# Side-chain choices for an antibody against SecB

The target is preprotein translocase subunit SecB from Thermoproteota. Its modelled binding site combines helices, neighboring strands, the N-terminus and a proline-rich tail.

Target sequence: MPNIGFRIDSVRAERYSLEPVPQLNINMNVMFGKPEKKDDNYLLGFVIKIDCTPPVASIDIKGVVMVTPLNKDEAKALEEEFKKGVPYPLLLTIYSYTLPLVSLLSREMGIPPPIQPPQPPQQPKSLDYHV

Starting antibody Fv: VH: EVQLVESGGGLVQPGRSLRLSCTASGFIFTWYNMSWVRQAPGKGLEWVAEIITVFENYHTEYAESVKGRFTISRDDSKSIVYLQMNSLRTEDTALYYCTRVDPKPEGPFLTLYASMDVWGKGTTVTVSS VL: DIQMTQSPSSVSASVGDRVTITCRASQSINSNLNWYQQKPGKAPKLLIYAASKLESGVPSRFSGSGSGTDFTLTISSLQPEDFASYFCQQSYFNTYTFGGGTKVEME

Folding the sequences together gives this model.
């Protein structure tokens, strides 16, 4: 199992208006850079942007996910995985780490917290999950 | 090369048990959900069971027709998924496929769309007196 | 329980024909629908995911459309290698349900 590391490089949050608004739409966008191989590690830059309509606040978070293979077979498989796009476990890691920060910043910016990270559609049957 | 290789099929009497194995190679096994799908002779496809990754605590789901009789499990250290089939019935007779399930993120909200993007060749289970 | 109704059960067609296969879910599944191709004696192959997204390596003559309950697979110009069975599959709930299949055979 590859080792997954996470680093936040930049956090910006700005409030542009103190005026209450009757309707606020919040968009959370996640953007990824190209995977880079450095030594034996794969690095994937990410940007999370939270924007509002009307533009009363914004939140920008930049960081890097680092993936380290444990052996040569994993290194070969990781190369193919990153050709397919962003692997699902990395998305979970980014959301799990950044969601508490986004919630805190949203409160300070006077906006509701954004929608939760992507989840498989399902009906709850038993709630023994942990994240 | 990405591969799934099933084994453990055979001829068994009703009420007996079999364990199917599926050996995975060429991808990060621990990052994918795994599933079993069966196809009775001359019939369509029927999903049997799924096991999720460690990232969601190895959650399992089963088709209603096998619930309580079949158990899906995985050994991440060996890259193997298992299907333990107990109390076998004649209607369980089928070719059993191992599948890799890939939840692909799409759109600006990164909605996950699961699909079975890799299939093995299958292993035949015949339940007959 | 999600039921998937696929039609027709078979279609006779010639090379170059446009072939349309439909799939209906018993309740809304948004865009959580996959299409698979299965040739005789072979494992199924993923063609379309998320109702309309073409899997890598699948020819562009295949296309998918629809959302909610009604979905369509279209083969714009049938090729000799396209004579096969086709299955839709819902992936919206925590289970999977396949349609009954459509056999596309030579006229």
């Amino acid at each position: 199992m590859p080792n997954i590391g996470f680093r936040i490089d930049s956090v910006r949050a700005e409030r542009y208006s103190l005026e209450p608004v009757p309707q606020l739409n919040i968009n959370m966008n996640v953007m990824f850079g190209k995977p880079e191989k450095k030594d034996d590690n794969y690095l994937l830059g990410f940007v999370i942007k939270i924007d509002c309509t009307p533009p009363v606040a914004s939140i920008d978070i930049k960081g890097v996910v680092m993936v380290t293979p444990l052996n040569k077979d994993e290194a070969k498989a990781l190369e193919e995985e990153f050709k397919k796009g962003v692997p699902y476990p990395l998305l979970l890691t980014i959301y799990s780490y950044t969601l508490p920060l986004v919630s805190l910043l949203s409160r300070e910016m006077g906006i509701p917290p954004p929608i939760q990270p992507p989840q498989p559609p399902q009906q709850p049957k038993s709630l023994d999950y942990h994240v | 090369e990405v591969q799934l290789v099933e084994s453990g099929g055979g001829l068994v009497q009703p009420g007996r048990s079999l364990r199917l194995s599926c050996t995975a190679s060429g991808f990060i096994f621990t990052w994918y959900n795994m599933s079993w799908v069966r196809q009775a002779p001359g019939k369509g496809l029927e999903w049997v069971a799924e096991i999720i990754t460690v990232f969601e605590n190895y959650h399992t789901e089963y088709a209603e027709s096998v619930k309580g009789r079949f158990t899906i499990s995985r050994d991440d250290s060996k890259s193997i998924v298992y299907l333990q089939m107990n109390s076998l019935r004649t209607e369980d007779t089928a070719l059993y496929y191992c599948t890799r399930v890939d939840p692909k993120p799409e759109g600006p909200f990164l909605t996950l769309y699961a699909s079975m993007d890799v299939w093995g060749k299958g292993t035949t289970v015949t339940v007959s007196s | 329980d999600i039921q998937m109704t696929q039609s027709p059960s078979s279609v006779s067609a010639s090379v170059g024909d446009r072939v349309t296969i439909t799939c209906r879910a018993s309740q809304s599944i948004n865009s959580n629908l996959n299409w698979y191709q299965q040739k005789p004696g072979k494992a199924p192959k993923l063609l379309i995911y998320a109702a309309s997204k073409l899997e890598s390596g699948v020819p562009s003559r295949f296309s998918g459309s629809g959302s909610g309950t009604d979905f369509t697979l279209t083969i714009s110009s049938l090729q000799p290698e396209d004579f096969a069975s086709y299955f839709c599959q819902q992936s919206y709930f925590n289970t999977y349900t396949f349609g009954g299949g459509t056999k596309v055979e030579m006229e």

HC and LC denote the antibody's heavy and light chains, each numbered sequentially. All structures and binding outcomes here are computed, not measured.

## Step 1: HC F27V/L112M and LC F93L

Q: What follows from trimming two phenylalanines and putting methionine in CDR-H3?

A: The variant ranks lower, so the start remains the parent sequence. Originally, HC L112 rests against target Y88, while both phenylalanines only graze the target. The variant cannot be placed reliably, and no single mutation can be blamed.

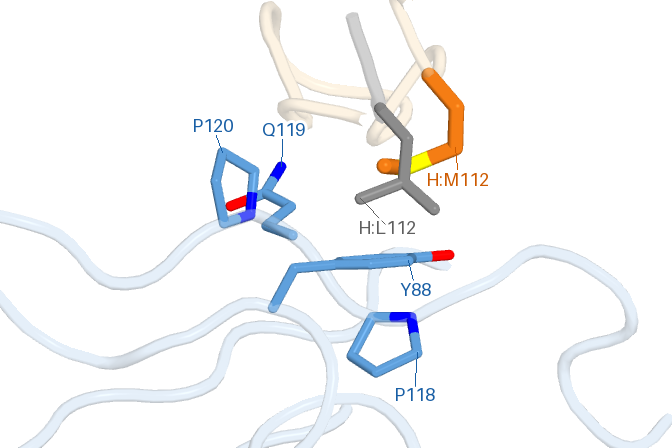
HC L112M near target Y88 and P118, with the old side chain gray, the new orange and target residues blue. Throughout, dashed lines are the polar contacts of just the one model drawn; the text counts only contacts that most of the models share.

## Step 2: HC P103I

Q: How does isoleucine compare with proline in CDR-H3?

A: It is predicted to bind far better and enters the parent sequence. Isoleucine keeps proline's contact with target Y88 and also reaches P121, while HC E56 gains target L92. A branched hydrocarbon on a freer backbone may fit this nonpolar patch more closely.

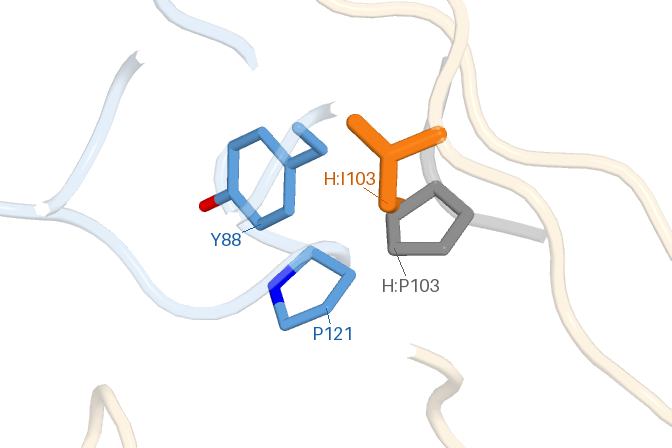
HC P103I beside target Y88 and P121.

## Step 3: LC N94Q

Q: Does a longer amide in CDR-L3 matter?

A: The ranking hardly moves, and the parent sequence stays. Asparagine makes a backbone hydrogen bond with target Q122 and lies against Q123. Glutamine only brushes both, suggesting these contacts contribute little.

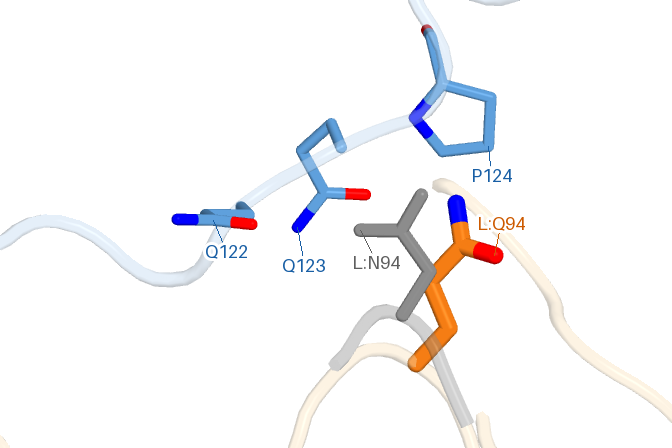
LC N94Q beside target Q122, Q123 and P124.

## Step 4: HC F109Q

Q: What if an aromatic CDR-H3 residue becomes polar?

A: The result is far superior by the score and is carried forward. Phenylalanine touches target N29, whereas glutamine has no steady partner. HC L112 gains target L127, and HC Y32 loses its hydrogen bond to target K84. These contacts do not readily explain the gain.

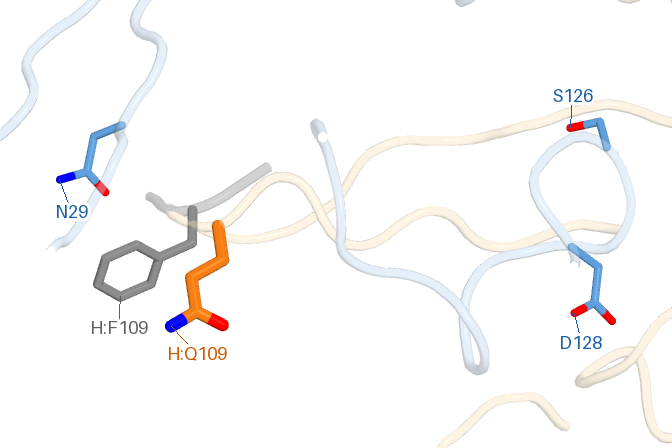
HC F109Q with target N29, S126 and D128.

## Step 5: HC I103P

Q: How does proline fare on returning to this CDR-H3 position?

A: It is predicted to bind worse, so isoleucine stays. Both meet target Y88, but the pose shifts. Added contacts, including HC P105 with target L91, evidently do not compensate, in agreement with step 2.

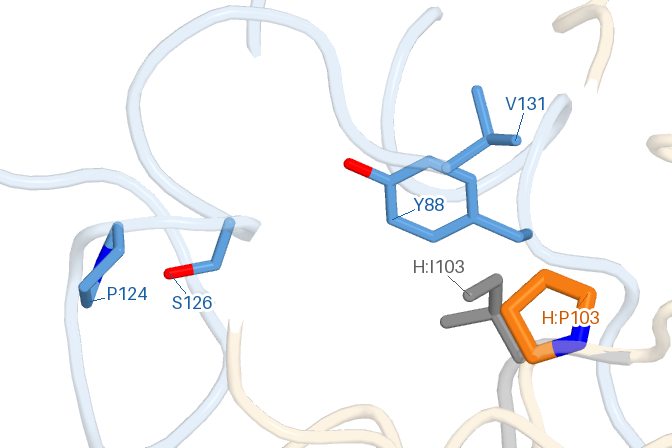
HC I103P with target Y88 and P124.

## Step 6: HC I103F

Q: What about an aromatic ring there?

A: Phenylalanine ranks lower and is dropped. It still meets target Y88, but the antibody shifts, separating HC F55 from target I4 and breaking the HC E56 hydrogen bond to target Y88. Shape seems to matter here, beyond simply being nonpolar.

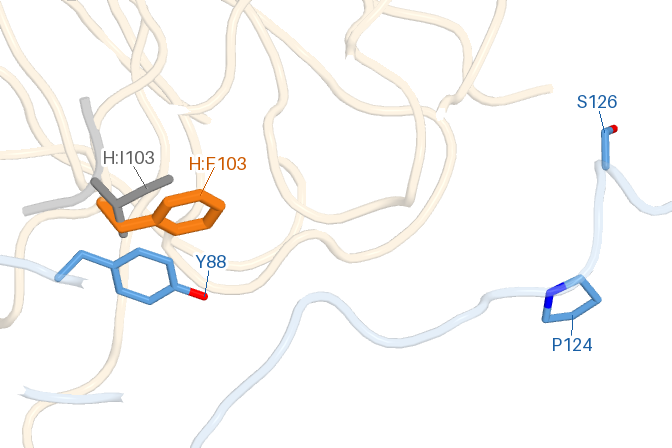
HC I103F with target Y88, P124 and S126.

## Step 7: HC E56T

Q: What happens when threonine replaces a CDR-H2 glutamate?

A: Binding is far less likely, by the model, and glutamate stays. It hydrogen-bonds to target Y88 and leans on L92, while threonine, in a shifted pose, only skims target Q123. The shorter side chain probably cannot reach the tyrosine hydroxyl.

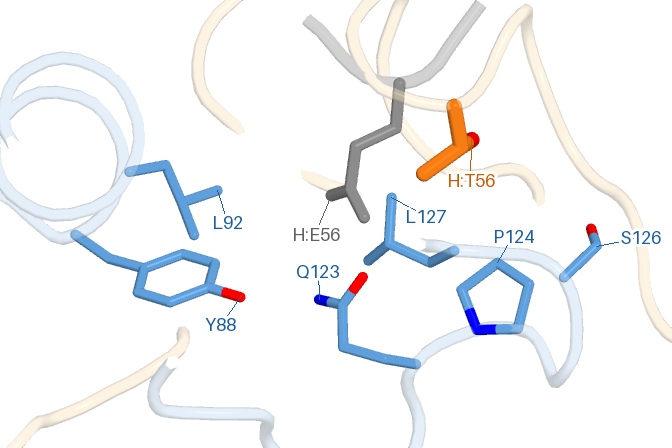
HC E56T with target Y88, L92 and Q123.

## Step 8: HC L110D

Q: How does an acid compare with leucine in CDR-H3?

A: It is far inferior by the score and is discarded. Leucine nestles against target V30, but aspartate finds no lasting partner. The pose shifts, and HC D117 loses its salt bridge to target K84. A nonpolar surface likely offers a carboxylate nothing in exchange for shedding water.

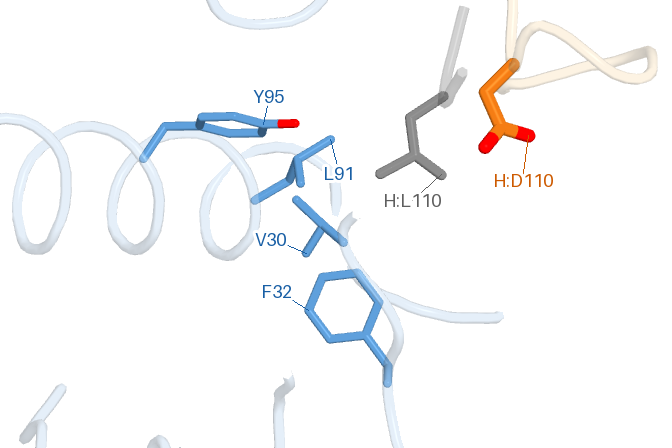
HC L110D with target V30, F32, L91 and Y95.

## Step 9: HC T30S

Q: Does removing a methyl group in CDR-H1 matter?

A: Predicted binding is about the same, and threonine stays. Both residues touch target M1 despite a shift in pose, so the methyl appears dispensable.

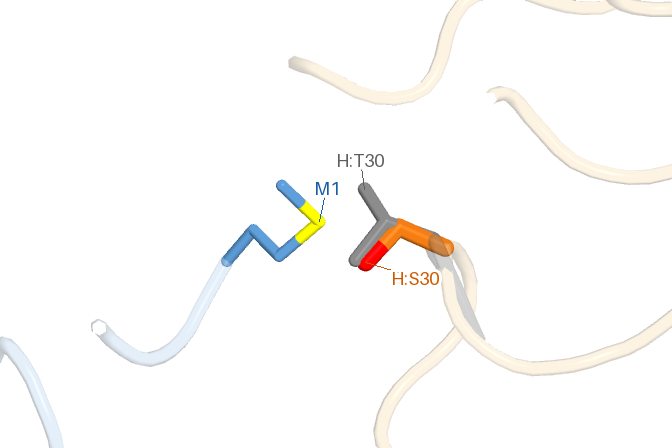
HC T30S beside target M1.

## Step 10: HC R100Q/L112W and LC Y92E

Q: What comes of altering charge and bulk across both CDR3 loops?

A: The combination ranks far lower, leaving the parent sequence unchanged. HC Q100 removes a positive charge near target K84, yet the HC D117 salt bridge to that lysine disappears as the pose shifts. HC W112 keeps target Y88 and trades L127 for L91. LC E92 loses tyrosine's faint contact with the target's tail. The individual effects cannot be separated.

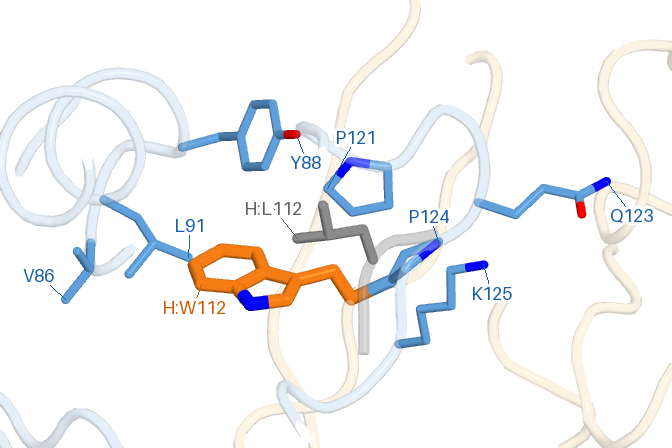
HC L112W with target V86, Y88 and L91.

## Step 11: LC Y96W

Q: How does a larger ring fare in CDR-L3?

A: It is roughly level by the score and is not kept. Tyrosine lies against target K125, while tryptophan only grazes Q122 in a shifted pose. Contact with target K125 therefore seems optional.

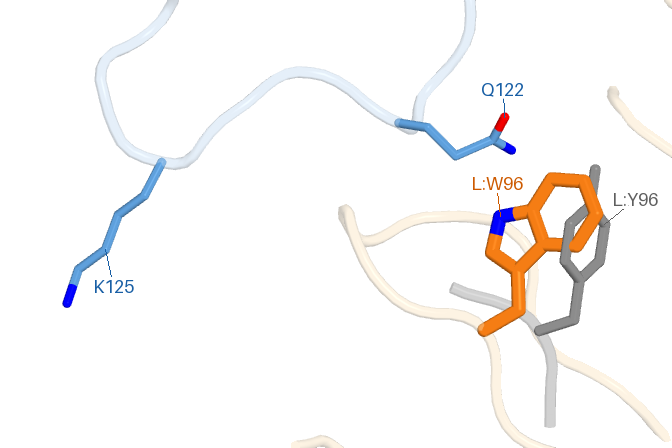
LC Y96W with target Q122 and K125.

## Step 12: LC Y92T

Q: What if another CDR-L3 tyrosine shrinks to threonine?

A: The variant is about as likely to bind, by the model, and tyrosine stays. Glancing contacts move from target Q123 and P124 to P121 and Q122. The shifted pose also loses the HC E56 hydrogen bond to target Y88, so that bond alone may not explain step 7.

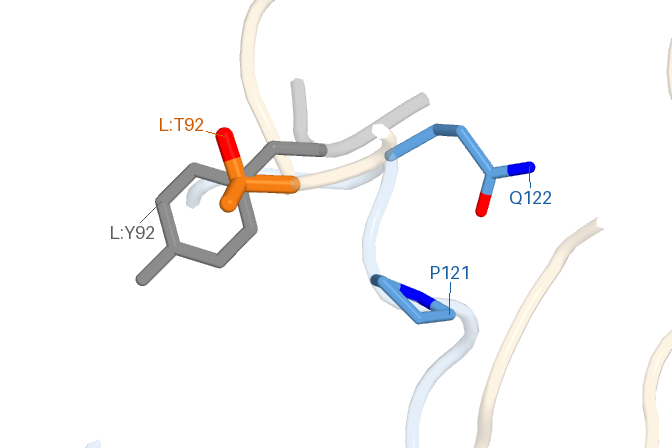
LC Y92T with target P121 and Q122.

## Step 13: HC T30R

Q: What does a long, positive side chain do in CDR-H1?

A: It is predicted to bind worse and is set aside. Threonine touches target M1; arginine instead hydrogen-bonds to target N3, meets L70 and forms a salt bridge with E74. However, the pose shifts, pulling HC I28 and W31 off target P2 and HC F55 off target M1. That lost packing may outweigh the new polar bonds.

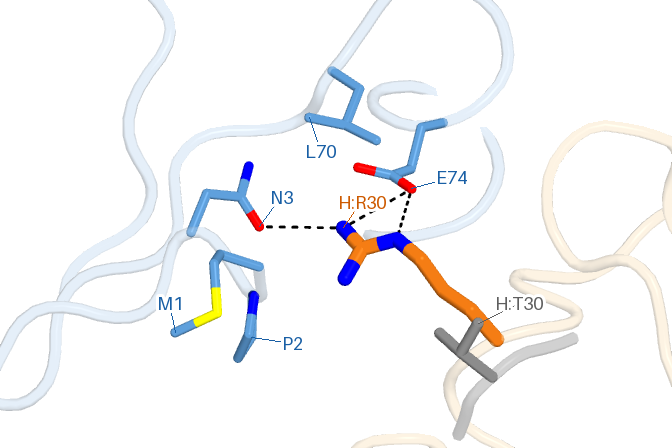
HC T30R with target M1, N3, L70 and E74.

## Step 14: HC L110G

Q: What follows from removing this CDR-H3 side chain altogether?

A: Glycine ranks far lower, so leucine stays. Contact with target V30 gives way to a slight brush with P118, and the pose shifts. Together with step 8, this suggests a need for nonpolar bulk, though glycine may also loosen the loop.

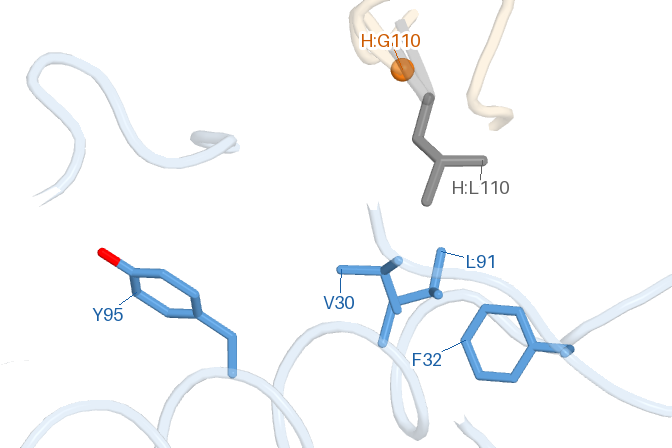
HC L110G with target V30, F32, L91 and Y95.

## Step 15: HC I52K

Q: How does lysine compare with isoleucine in CDR-H2?

A: It is superior by the score and joins the parent sequence. Neither residue holds a steady target contact, so the effect is probably indirect. In the shifted pose, HC E56 settles against target Y88 and HC Q109 hydrogen-bonds to target N29.

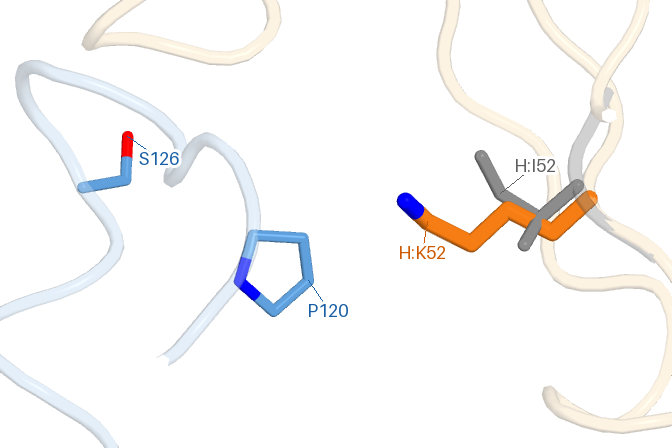
HC I52K with target P120 and S126.

## Step 16: HC Y32K/P105I/L110P

Q: What happens when CDR-H1 takes a lysine and CDR-H3 relocates a proline?

A: The variant is more likely to bind, by the model, and becomes the parent sequence. HC K32 replaces tyrosine's hydrogen bond to target E81 with a salt bridge, though it sits near the positive target K84. HC I105 keeps target L91 and adds V86. HC P110 leaves leucine's partners, target V30 and F32, for L91 and P118.

Unlike aspartate or glycine, proline offers a nonpolar ring, which may explain why it is tolerated. No mutation can be credited alone.

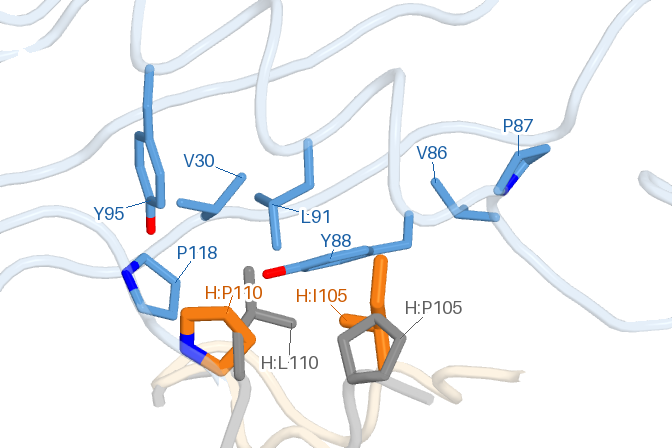
HC P105I/L110P with target V30, V86, L91 and P118.

## Step 17: LC F93W

Q: Does enlarging this CDR-L3 aromatic residue matter?

A: Predicted binding is essentially unchanged, and phenylalanine stays. It touches target Q123, while tryptophan spreads over Q122, Q123 and P124. Covering more of this possibly mobile tail brings no evident benefit.

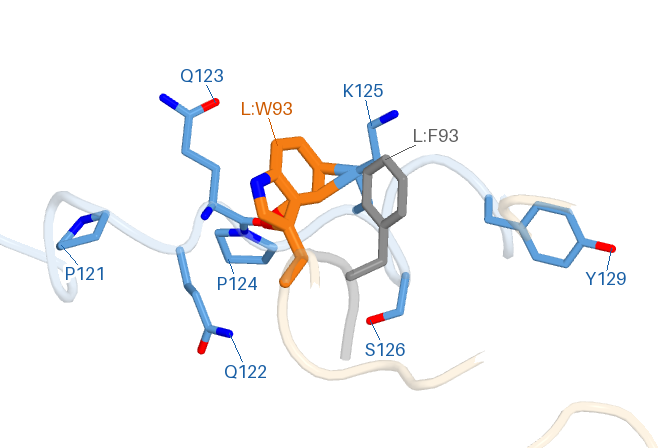
LC F93W with target Q122, Q123 and P124.

## The resulting design

The best design overall carries HC Y32K/I52K/P103I/P105I/F109Q/L110P with an unchanged LC. It ranks far higher than the start, and its interface is predicted with confidence.

Final sequence: VH: EVQLVESGGGLVQPGRSLRLSCTASGFIFTWKNMSWVRQAPGKGLEWVAEIKTVFENYHTEYAESVKGRFTISRDDSKSIVYLQMNSLRTEDTALYYCTRVDIKIEGPQPTLYASMDVWGKGTTVTVSS VL: DIQMTQSPSSVSASVGDRVTITCRASQSINSNLNWYQQKPGKAPKLLIYAASKLESGVPSRFSGSGSGTDFTLTISSLQPEDFASYFCQQSYFNTYTFGGGTKVEME

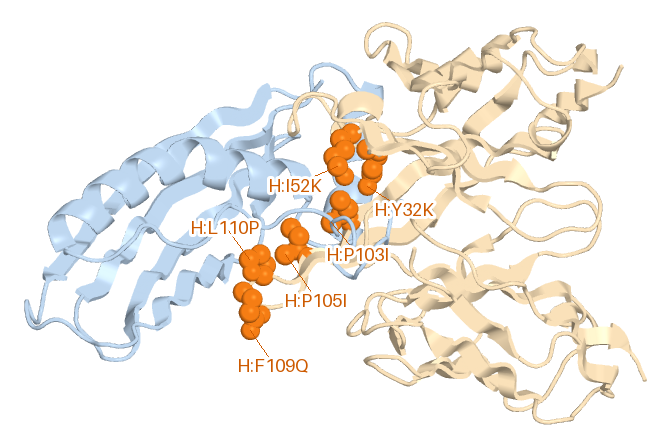
The final complex, with the target pale blue, the antibody pale orange and side chains that differ from the start as orange spheres.

## What the predictions favor

The predictions favor nonpolar CDR-H3 side chains around target V86, Y88 and L91. Isoleucine outranks proline and phenylalanine at HC 103, and HC 110 suits leucine or, alongside HC K32 and I105, proline. HC L112 and E56 also meet target Y88, with glutamate strongly preferred over threonine at HC 56. HC Q109 and K52 are favored without steady contacts in the final model.

HC I28, W31 and F55 supply hydrophobic packing across the target's N-terminus and nearby helices, although none is varied here. Beside them, HC 30 suits a small threonine or serine. HC K32 and D117 provide opposite charges for target E81 and K84, respectively.

The predictions argue against aspartate or glycine at HC 110 and arginine at HC 30. Single LC mutations facing the target's tail make little difference, so the HC contacts deserve priority.